Engineer: The target is an ATP-binding protein from Pseudomonadota, possibly just one domain of it: MNIQIADITLHIDESLDAENRARIETAIRAVDGVVSVHAQTDRPHLMIVGYNPEKTSSAAILEAATAQGIHAELIGL

The starting binder is an antibody Fv: VH: QVQLKESGPGLVAPSQSLSITCTVSGLSLTEYGMNWVRQPPGKGLEWLGMILKYGSTYYNSTLKSRLSISKDNSKSQIFLKMNSLQTIDDARYYCVRKEKERGVFAYWGQGTLVTVSA VL: QAVVTQESALTTSPGETVTLTCRSSTGAVTDGHYANWVQEKPDHLFTGLIGATSNRGPGVPARFSGSLIGDKAALTITGAQTEDEAIYFCALWYDVEWVFGGGTKLTVL

Computed backbone of the complex, before any changes:
Amino acid sequence: MNIQIADITLHIDESLDAENRARIETAIRAVDGVVSVHAQTDRPHLMIVGYNPEKTSSAAILEAATAQGIHAELIGL
Amino acid sequence: QVQLKESGPGLVAPSQSLSITCTVSGLSLTEYGMNWVRQPPGKGLEWLGMILKYGSTYYNSTLKSRLSISKDNSKSQIFLKMNSLQTIDDARYYCVRKEKERGVFAYWGQGTLVTVSA
Amino acid sequence: QAVVTQESALTTSPGETVTLTCRSSTGAVTDGHYANWVQEKPDHLFTGLIGATSNRGPGVPARFSGSLIGDKAALTITGAQTEDEAIYFCALWYDVEWVFGGGTKLTVL
């Protein structure tokens, strides 16, 4: 097994509606190396992102989110 | 150079509230979050909560009802308030910043001792 | 809330390899718990050693390494030194909160 997947939790300050949440998720999934984006319905300010750290970084994932005009930061590191 | 300094009351009467201030130099609170951790005398560490750079807070679930963390970015200060203190809350209280790249609890204040006396 | 369990005390000798463990009450420790290790020396001198399971902090000696071993997080000191006598805490991330273990007192004789 030659791929190690890292998880990172993204906190988003805004209360996003479903359309805007889907837009942010799509932007994160478009980063080469992201393998999953998960949002729990009972934690609307959190997204858990699985990624291949050989292809991308937590910083690149954060930038993909903030480039969409929202305020976000990484937690759980 | 980053420095963290806690300032608290020292002695608190039972059932009263605790207020501790963490004064920060060498970084901007608009760019970094902060954690609160305590250590009762002769015992281990307990994480109390954190405040993120944009102001959202997360708390230790066993203490959440008694805790409030806030900040004043312009004064470079972070505040911990804890209600309904009892002797089990005797501890040295620390503000702690995590290092971003490696995720370690890297920057610790000197801590401030709080004693709850009857 | 989850309970994080560490050995209460361990003894080693200079030059030996020693491993401290960190167990979660919820099951196996994974990379998603972002295991952290913190060293405490007198008087209240705290040093963050390891973050995110295996990431050594800046300036932390290379003899300290973090890993997952079986179902536990582990801190390994390869070639222990007398100055490594200290209390070592692990912390695990549970979605929205950190939980510290009780700490391991390491004696180097």
């Amino acid at each position: 097994m030659n791929i190690q997947i890292a998880d990172i939790t993204l906190h988003i300050d805004e209360s996003l509606d479903a359309e805007n949440r889907a837009r942010i998720e799509t932007a994160i999934r478009a980063v080469d190396g992201v393998v999953s984006v998960h949002a729990q319905t009972d934690r609307p300010h959190l997204m858990i992102v699985g990624y291949n750290p050989e292809k991308t970084s937590s910083a690149a994932i954060l930038e993909a989110a903030t480039a969409q005009g929202i305020h976000a930061e990484l937690i759980g590191l | 150079q980053v420095q963290l300094k806690e300032s608290g009351p020292g002695l608190v009467a039972p059932s009263q509230s605790l207020s501790i201030t963490c004064t920060v130099s060498g970084l901007s609170l608009t760019e970094y979050g902060m954690n609160w951790v305590r250590q009762p005398p002769g015992k281990g560490l307990e994480w109390l909560g954190m405040i993120l750079k944009y102001g959202s807070t997360y708390y230790n679930s066993t203490l959440k009802s008694r805790l409030s963390i806030s900040k004043d970015n312009s004064k470079s200060q972070i505040f911990l308030k804890m209600n309904s203190l009892q002797t089990i809350d005797d501890a040295r209280y620390y503000c702690v910043r995590k290092e971003k790249e490696r995720g370690v609890f890297a920057y610790w204040g000197q801590g401030t001792l709080v004693t709850v006396s009857a | 809330q989850a309970v994080v369990t560490q050995e209460s005390a361990l003894t080693t000798s200079p030059g030996e390899t020693v491993t401290l463990t960190c167990r979660s009450s919820t099951g196996a420790v994974t990379d998603g718990h972002y295991a952290n290790w913190v060293q405490e020396k007198p008087d209240h001198l705290f040093t963050g050693l390891i973050g995110a399971t295996s990431n050594r902090g800046p300036g932390v000696p290379a003899r300290f390494s973090g890993s997952l071993i079986g179902d536990k997080a582990a801190l390994t000191i390869t070639g222990a030194q007398t100055e490594d006598e200290a209390i070592y805490f692990c912390a695990l991330w549970y979605d929205v909160e950190w939980v510290f273990g009780g700490g391991t007192k390491l004696t180097v004789l």

How does it sit?

Analyst: The structures and outcomes here are all computed, and no affinity is measured. Binder residues carry HC or LC for the heavy or light chain, numbered sequentially along each.

The Fv gathers around the target's C-terminal loop. HC M50, L52 and Y58 and LC W93 pack on target I75, LC W93 and W98 on G76, and HC K98 and LC Y34 on L77. CDR-H2 also covers target H11, D13, H71 and E73. CDR-L1 hydrogen-bonds near the target's N-terminus, and LC D95 forms a salt bridge with target R43.

Engineer: What does LC G32R, in CDR-L1, do?

Analyst: It is computed to be favorable and becomes the parent. Glycine only grazes target D7, whereas arginine forms a salt bridge with it and packs on I48. A long, positive side chain plausibly suits an acidic strand residue beside a hydrophobic one. LC Y34 also trades a hydrogen bond to the target I8 backbone for one to T9.

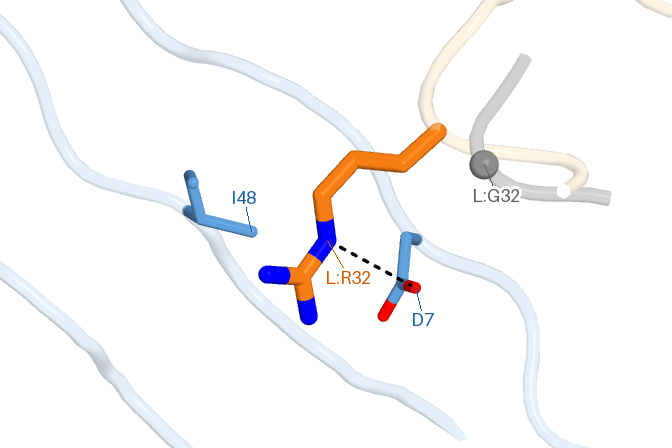
LC G32R is shown with target D7 and I48, with the old side chain gray, the new one orange and target residues blue. In every panel, a dashed line is a polar contact in that particular model; the text follows the consensus of the predictions, so the two can differ.

Engineer: And HC Y54A, in CDR-H2?

Analyst: That is computed to be unfavorable, so the parent stays. The tyrosine packs on target D13 and H71, and with alanine the model finds no dependable pose. In this parent, the ring may help steady that edge of the interface.

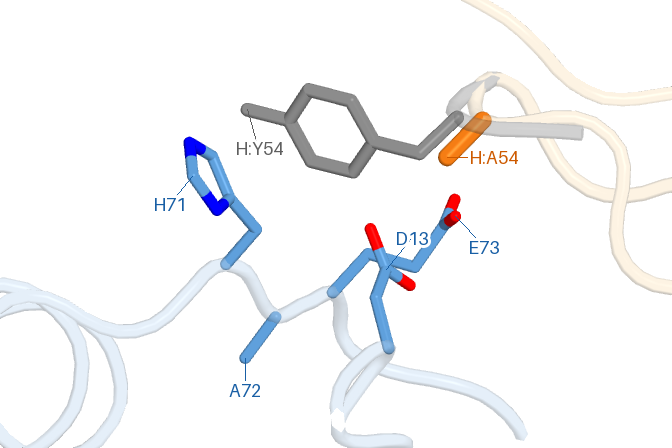
HC Y54A is shown with target D13, H71, A72 and E73.

Engineer: How does LC R32Y fare?

Analyst: The prediction is unfavorable, and arginine stays. Its salt bridge to target D7 and packing on I48 give way to an uncertain pose. Tyrosine has no positive charge and is less flexible, so it probably brings bulk without a compensating interaction.

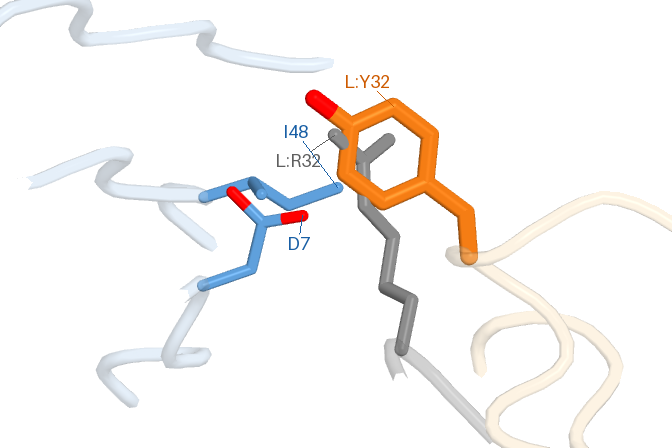
LC R32Y is shown with target D7 and I48.

Engineer: What about HC K53R with LC W93V/D95E?

Analyst: Together they are computed to be favorable, giving a new parent. In CDR-L3, LC D95 has by now drifted to just brushing target Q40 and L46. The longer glutamate forms a salt bridge with R43 and packs on R43 and L46. The other mutations give up contact: LC V93 hardly reaches target I75, where tryptophan packs, and HC R53 only skims target E73, losing the lysine's packing and backbone hydrogen bond.

Nearby, LC V96 gains packing on target L46 and I75, and HC K98 hydrogen-bonds to the G76 backbone. Hydrogen bonds from HC S56 to target H11 and LC Y34 to target T9 disappear. The interface seems to resettle, and no single mutation can take the credit.

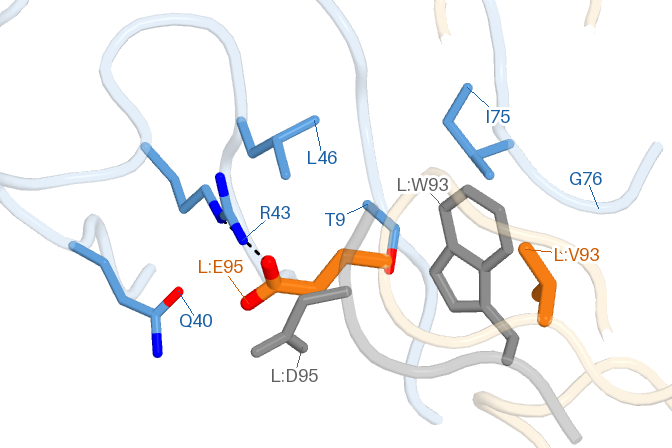
LC W93V/D95E is shown with target T9, Q40, R43, L46, I75 and G76.

Engineer: What happens with HC L52T?

Analyst: It comes out unfavorable and is dropped. Leucine packs across target H11, E73 and I75, while the shorter, polar threonine makes only glancing contact with D13 and E73. Neighboring hydrogen bonds rearrange, but HC Y54 loses its packing on target D13 and LC Y34 on target L77. Hydrophobic reach at HC 52 appears to matter.

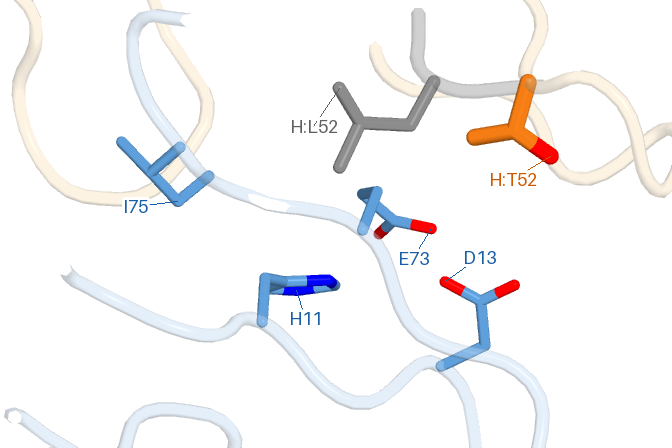
HC L52T is shown with target H11, D13, E73 and I75.

Engineer: And HC G103H, in CDR-H3?

Analyst: This variant is computed to be strongly unfavorable, so glycine stays. The glycine lies just against target G76 and L77, and histidine leaves no reliable pose. There may be no room for a ring, or the loop may need glycine's backbone freedom.

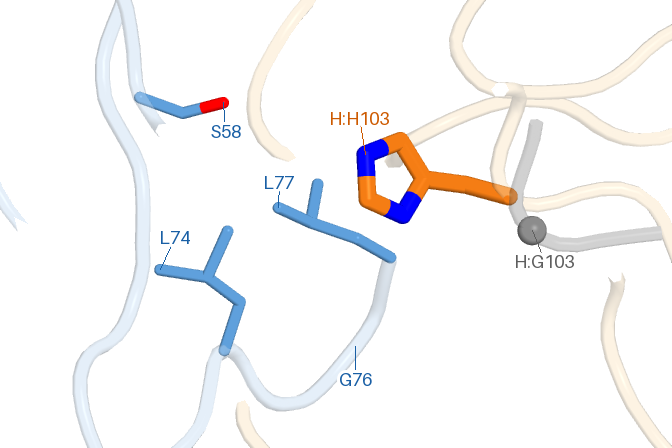
HC G103H is shown with target S58, L74, G76 and L77.

Engineer: What does LC R32G do?

Analyst: The reversion is computed to be favorable and is carried forward. It gives up the salt bridge to target D7 and packing on D7 and I48, leaving faint contact with A6, D7 and I8. Across the interface, HC R53 gains salt bridges to target D13 and E73, and HC M50 packs on I75. HC L52, Y54 and S56 lose contacts with target E73, H71 and D13, respectively.

Arginine's value thus seems to depend on its surroundings. After the triple mutation, removing it may let the Fv settle in a way that serves CDR-H2.

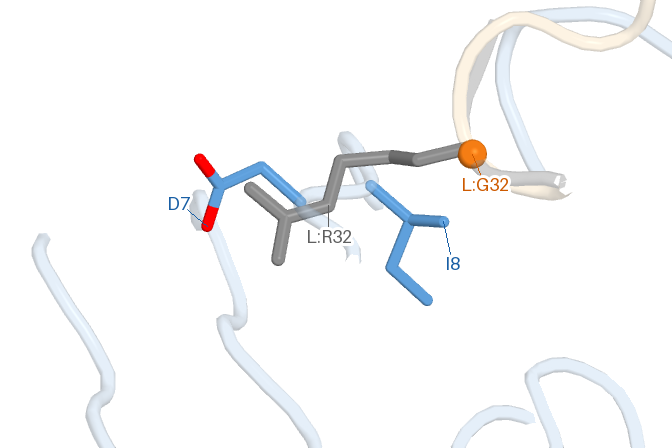
LC R32G is shown with target D7 and I8, with the old binder laid onto the new pose.

Engineer: How about LC T30I, in the same loop?

Analyst: The computed effect is strongly unfavorable, and threonine stays. Both side chains pack on target A6, so the contacts don't explain it. The hydroxyl might support the loop's shape, but that is a guess.

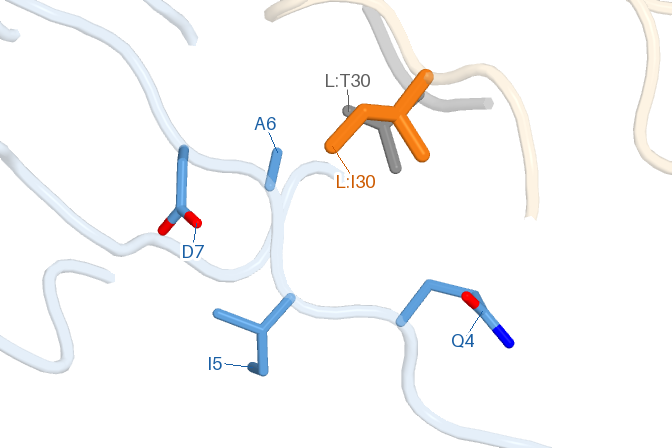
LC T30I is shown with target Q4, I5, A6 and D7.

Engineer: What of LC V96W?

Analyst: It is computed to be very unfavorable and is discarded. Valine packs on target L46, whereas the tryptophan variant cannot be placed with confidence. The indole is probably too large for a spot that suits a compact hydrophobic group.

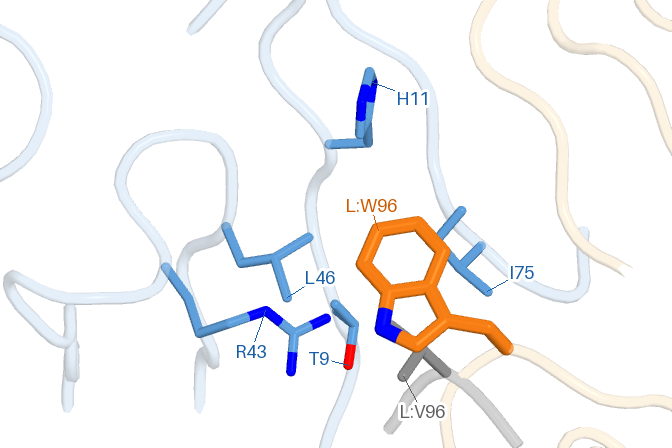
LC V96W is shown with target T9, H11, R43, L46 and I75.

Engineer: And LC E95P?

Analyst: Proline is computed to be strongly unfavorable, leaving the parent unchanged. The glutamate has a backbone hydrogen bond to target T9, a salt bridge with R43 and packing on I48. Proline merely packs on T9. HC Y54 regains target H71, but HC R53 loses its salt bridges and HC Y58 its packing on target L46. Proline restricts the backbone and lacks an amide hydrogen, so a distorted CDR-L3 could be shifting the whole Fv.

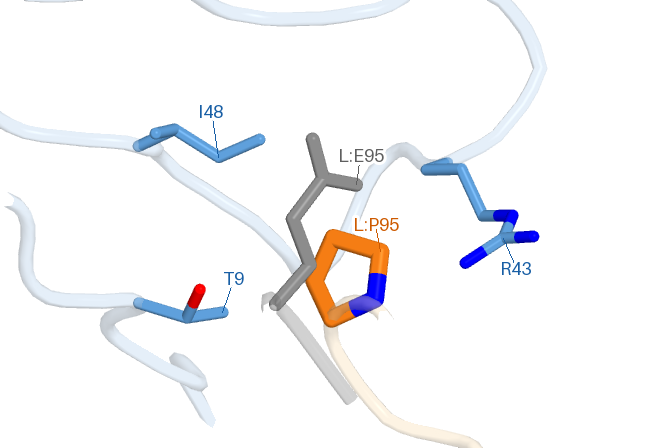
LC E95P is shown with target T9, R43 and I48.

Engineer: Where does LC Y34T land?

Analyst: On the unfavorable side, so tyrosine is retained. It packs on target I8, G76 and L77 and hydrogen-bonds to S58, in a helix. Threonine keeps only G76. It has a hydroxyl too, but is presumably too short to span that surface.

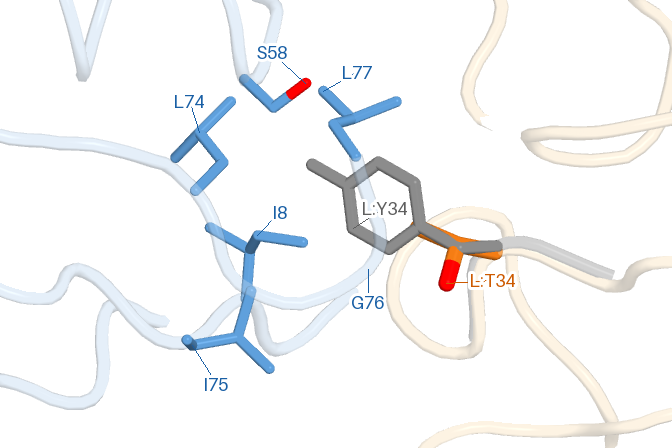
LC Y34T is shown with target I8, S58, L74, I75, G76 and L77.

Engineer: What does HC Y54A do in the current parent?

Analyst: Here it is computed to be favorable, and it becomes the parent. The tyrosine now packs only on target D13, which alanine also does. Unlike in the earlier attempt, there is no H71 contact to lose, which may make the ring dispensable. The gain itself is not explained by the contacts, since HC R53 also loses its salt bridge to target E73.

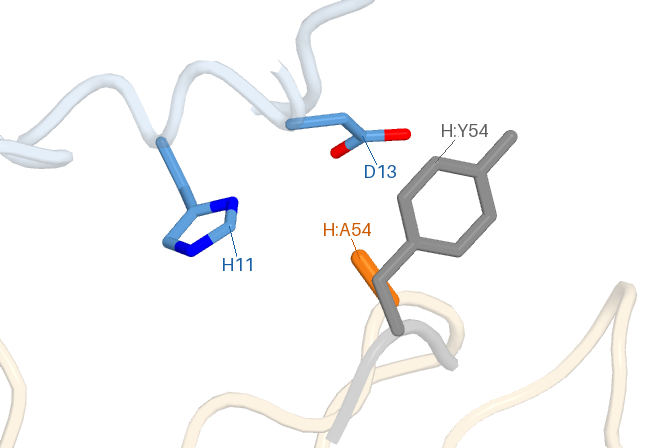
HC Y54A is shown with target H11 and D13.

Engineer: How does HC M50F compare?

Analyst: It is computed to be about neutral, so methionine stays. Both residues pack on target I75, suggesting that either a flexible or an aromatic hydrophobic group can serve.

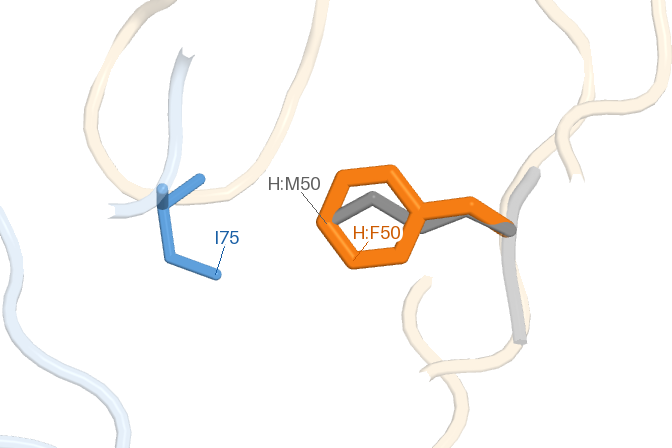
HC M50F is shown with target I75.

Engineer: What about HC A54E/R102F with LC A28V?

Analyst: The prediction is essentially unchanged, and none is adopted. HC E54 keeps the packing on target D13 and adds packing and a hydrogen bond with H45. LC V28 packs on target Q4, which alanine only brushes. HC R102 grazes target L77, and phenylalanine finds no lasting contact. Elsewhere, HC R53 regains target E73 and LC T30 reaches Q4, while HC S56 loses packing on H11. Gains and losses may cancel, but these mutations can't be judged separately.

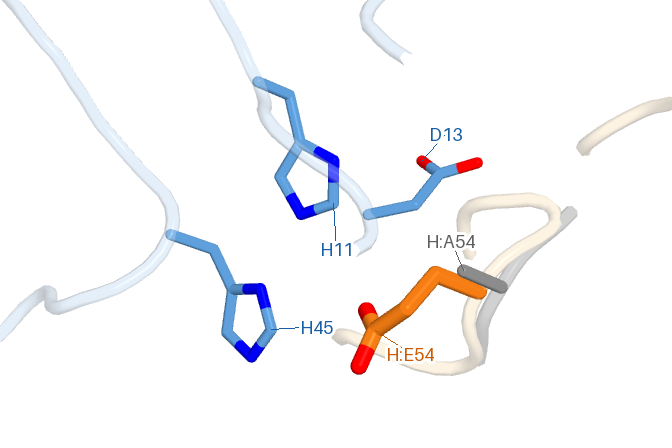
HC A54E is shown with target H11, D13 and H45.

Engineer: And HC R53T?

Analyst: That mutation is computed to be unfavorable, so arginine remains. Its salt bridge with target D13 vanishes, and threonine holds no consistent contact. This acidic patch seems to call for both length and positive charge.

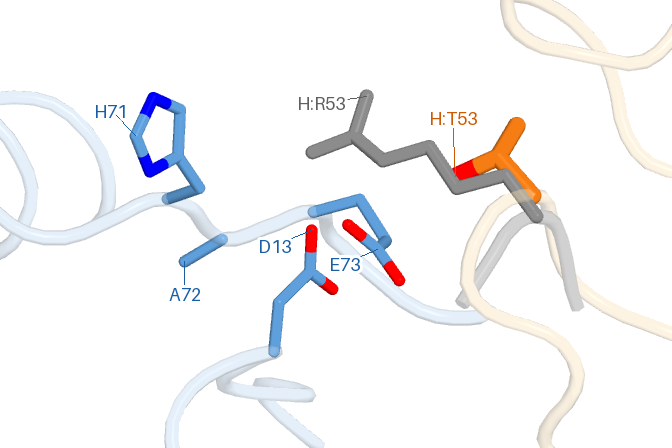
HC R53T is shown with target D13, H71, A72 and E73.

Engineer: What does LC W98L do, in CDR-L3?

Analyst: It is also computed to be unfavorable and is set aside. Tryptophan packs on target G76, but leucine makes no stable contact, and HC K98 loses its packing on target L77. Glycine leaves the target backbone exposed, and a broad, flat ring probably covers it better.

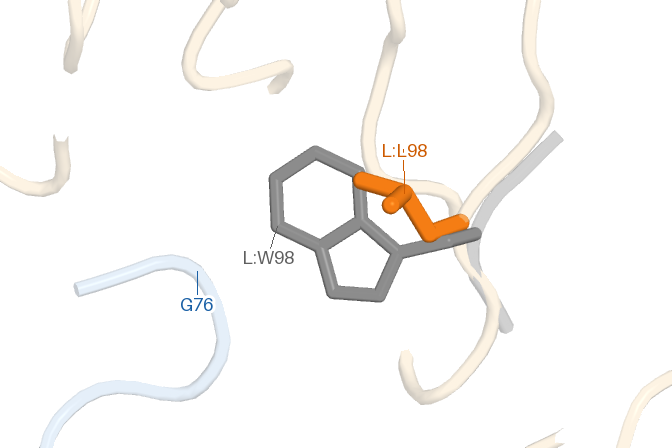
LC W98L is shown with target G76.

Engineer: And LC E95W?

Analyst: The computed result is roughly neutral, and glutamate stays. In this parent it just packs on target I48. Tryptophan packs on T9, R43, L46 and I48 and makes a backbone hydrogen bond to T9, without predicted benefit. Negative charge therefore looks dispensable, which fits the idea that proline's problem lies in the backbone.

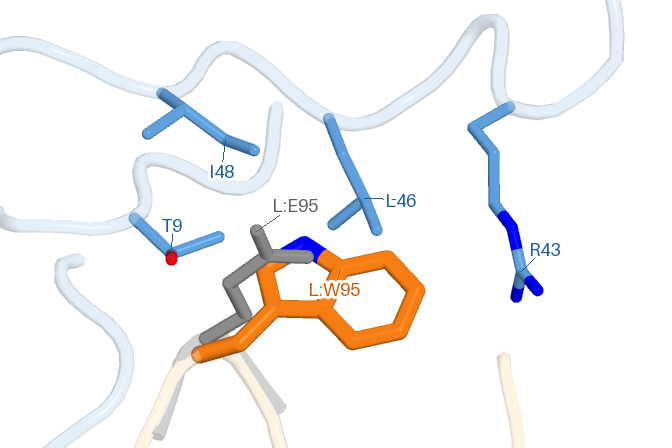
LC E95W is shown with target T9, R43, L46 and I48.

Engineer: Which design is best overall?

Analyst: The current parent, with HC K53R/Y54A and LC W93V/D95E. It is computed to be far more favorable than the start, and its modelled interface is confident.

Its sequence is: VH: QVQLKESGPGLVAPSQSLSITCTVSGLSLTEYGMNWVRQPPGKGLEWLGMILRAGSTYYNSTLKSRLSISKDNSKSQIFLKMNSLQTIDDARYYCVRKEKERGVFAYWGQGTLVTVSA VL: QAVVTQESALTTSPGETVTLTCRSSTGAVTDGHYANWVQEKPDHLFTGLIGATSNRGPGVPARFSGSLIGDKAALTITGAQTEDEAIYFCALVYEVEWVFGGGTKLTVL

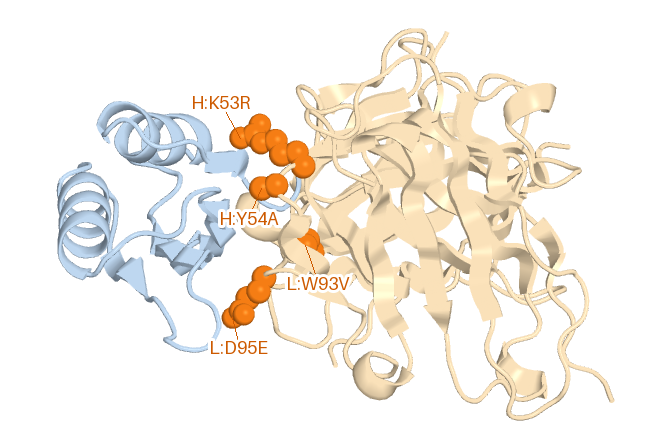
The final complex is shown with the target pale blue, the binder pale orange and side chains that differ from the start as orange spheres.

Engineer: What does this target want from a binder?

Analyst: The predictions favor close packing around target I75, G76 and L77. That means hydrophobic side chains at HC 50 and 52, a broad aromatic at LC 98, and tyrosine at LC 34 reaching to target I8 and S58. Compact LC V96 covers target L46 and I75, while HC K98 holds the G76 backbone and packs on L77.

Alongside, they favor positive charge facing the acidic residues, with HC R53 on target D13 and HC K100 on E73 in the final model. HC S56 and Y58 cover target H11.

They disfavor shortening HC L52, HC R53, LC Y34 or LC W98, and especially histidine at HC 103, tryptophan at LC 96, proline at LC 95 and isoleucine at LC 30. At LC 32 and HC 54, glycine and alanine are preferred only in the later parents, so those positions need rechecking whenever the rest of the interface changes.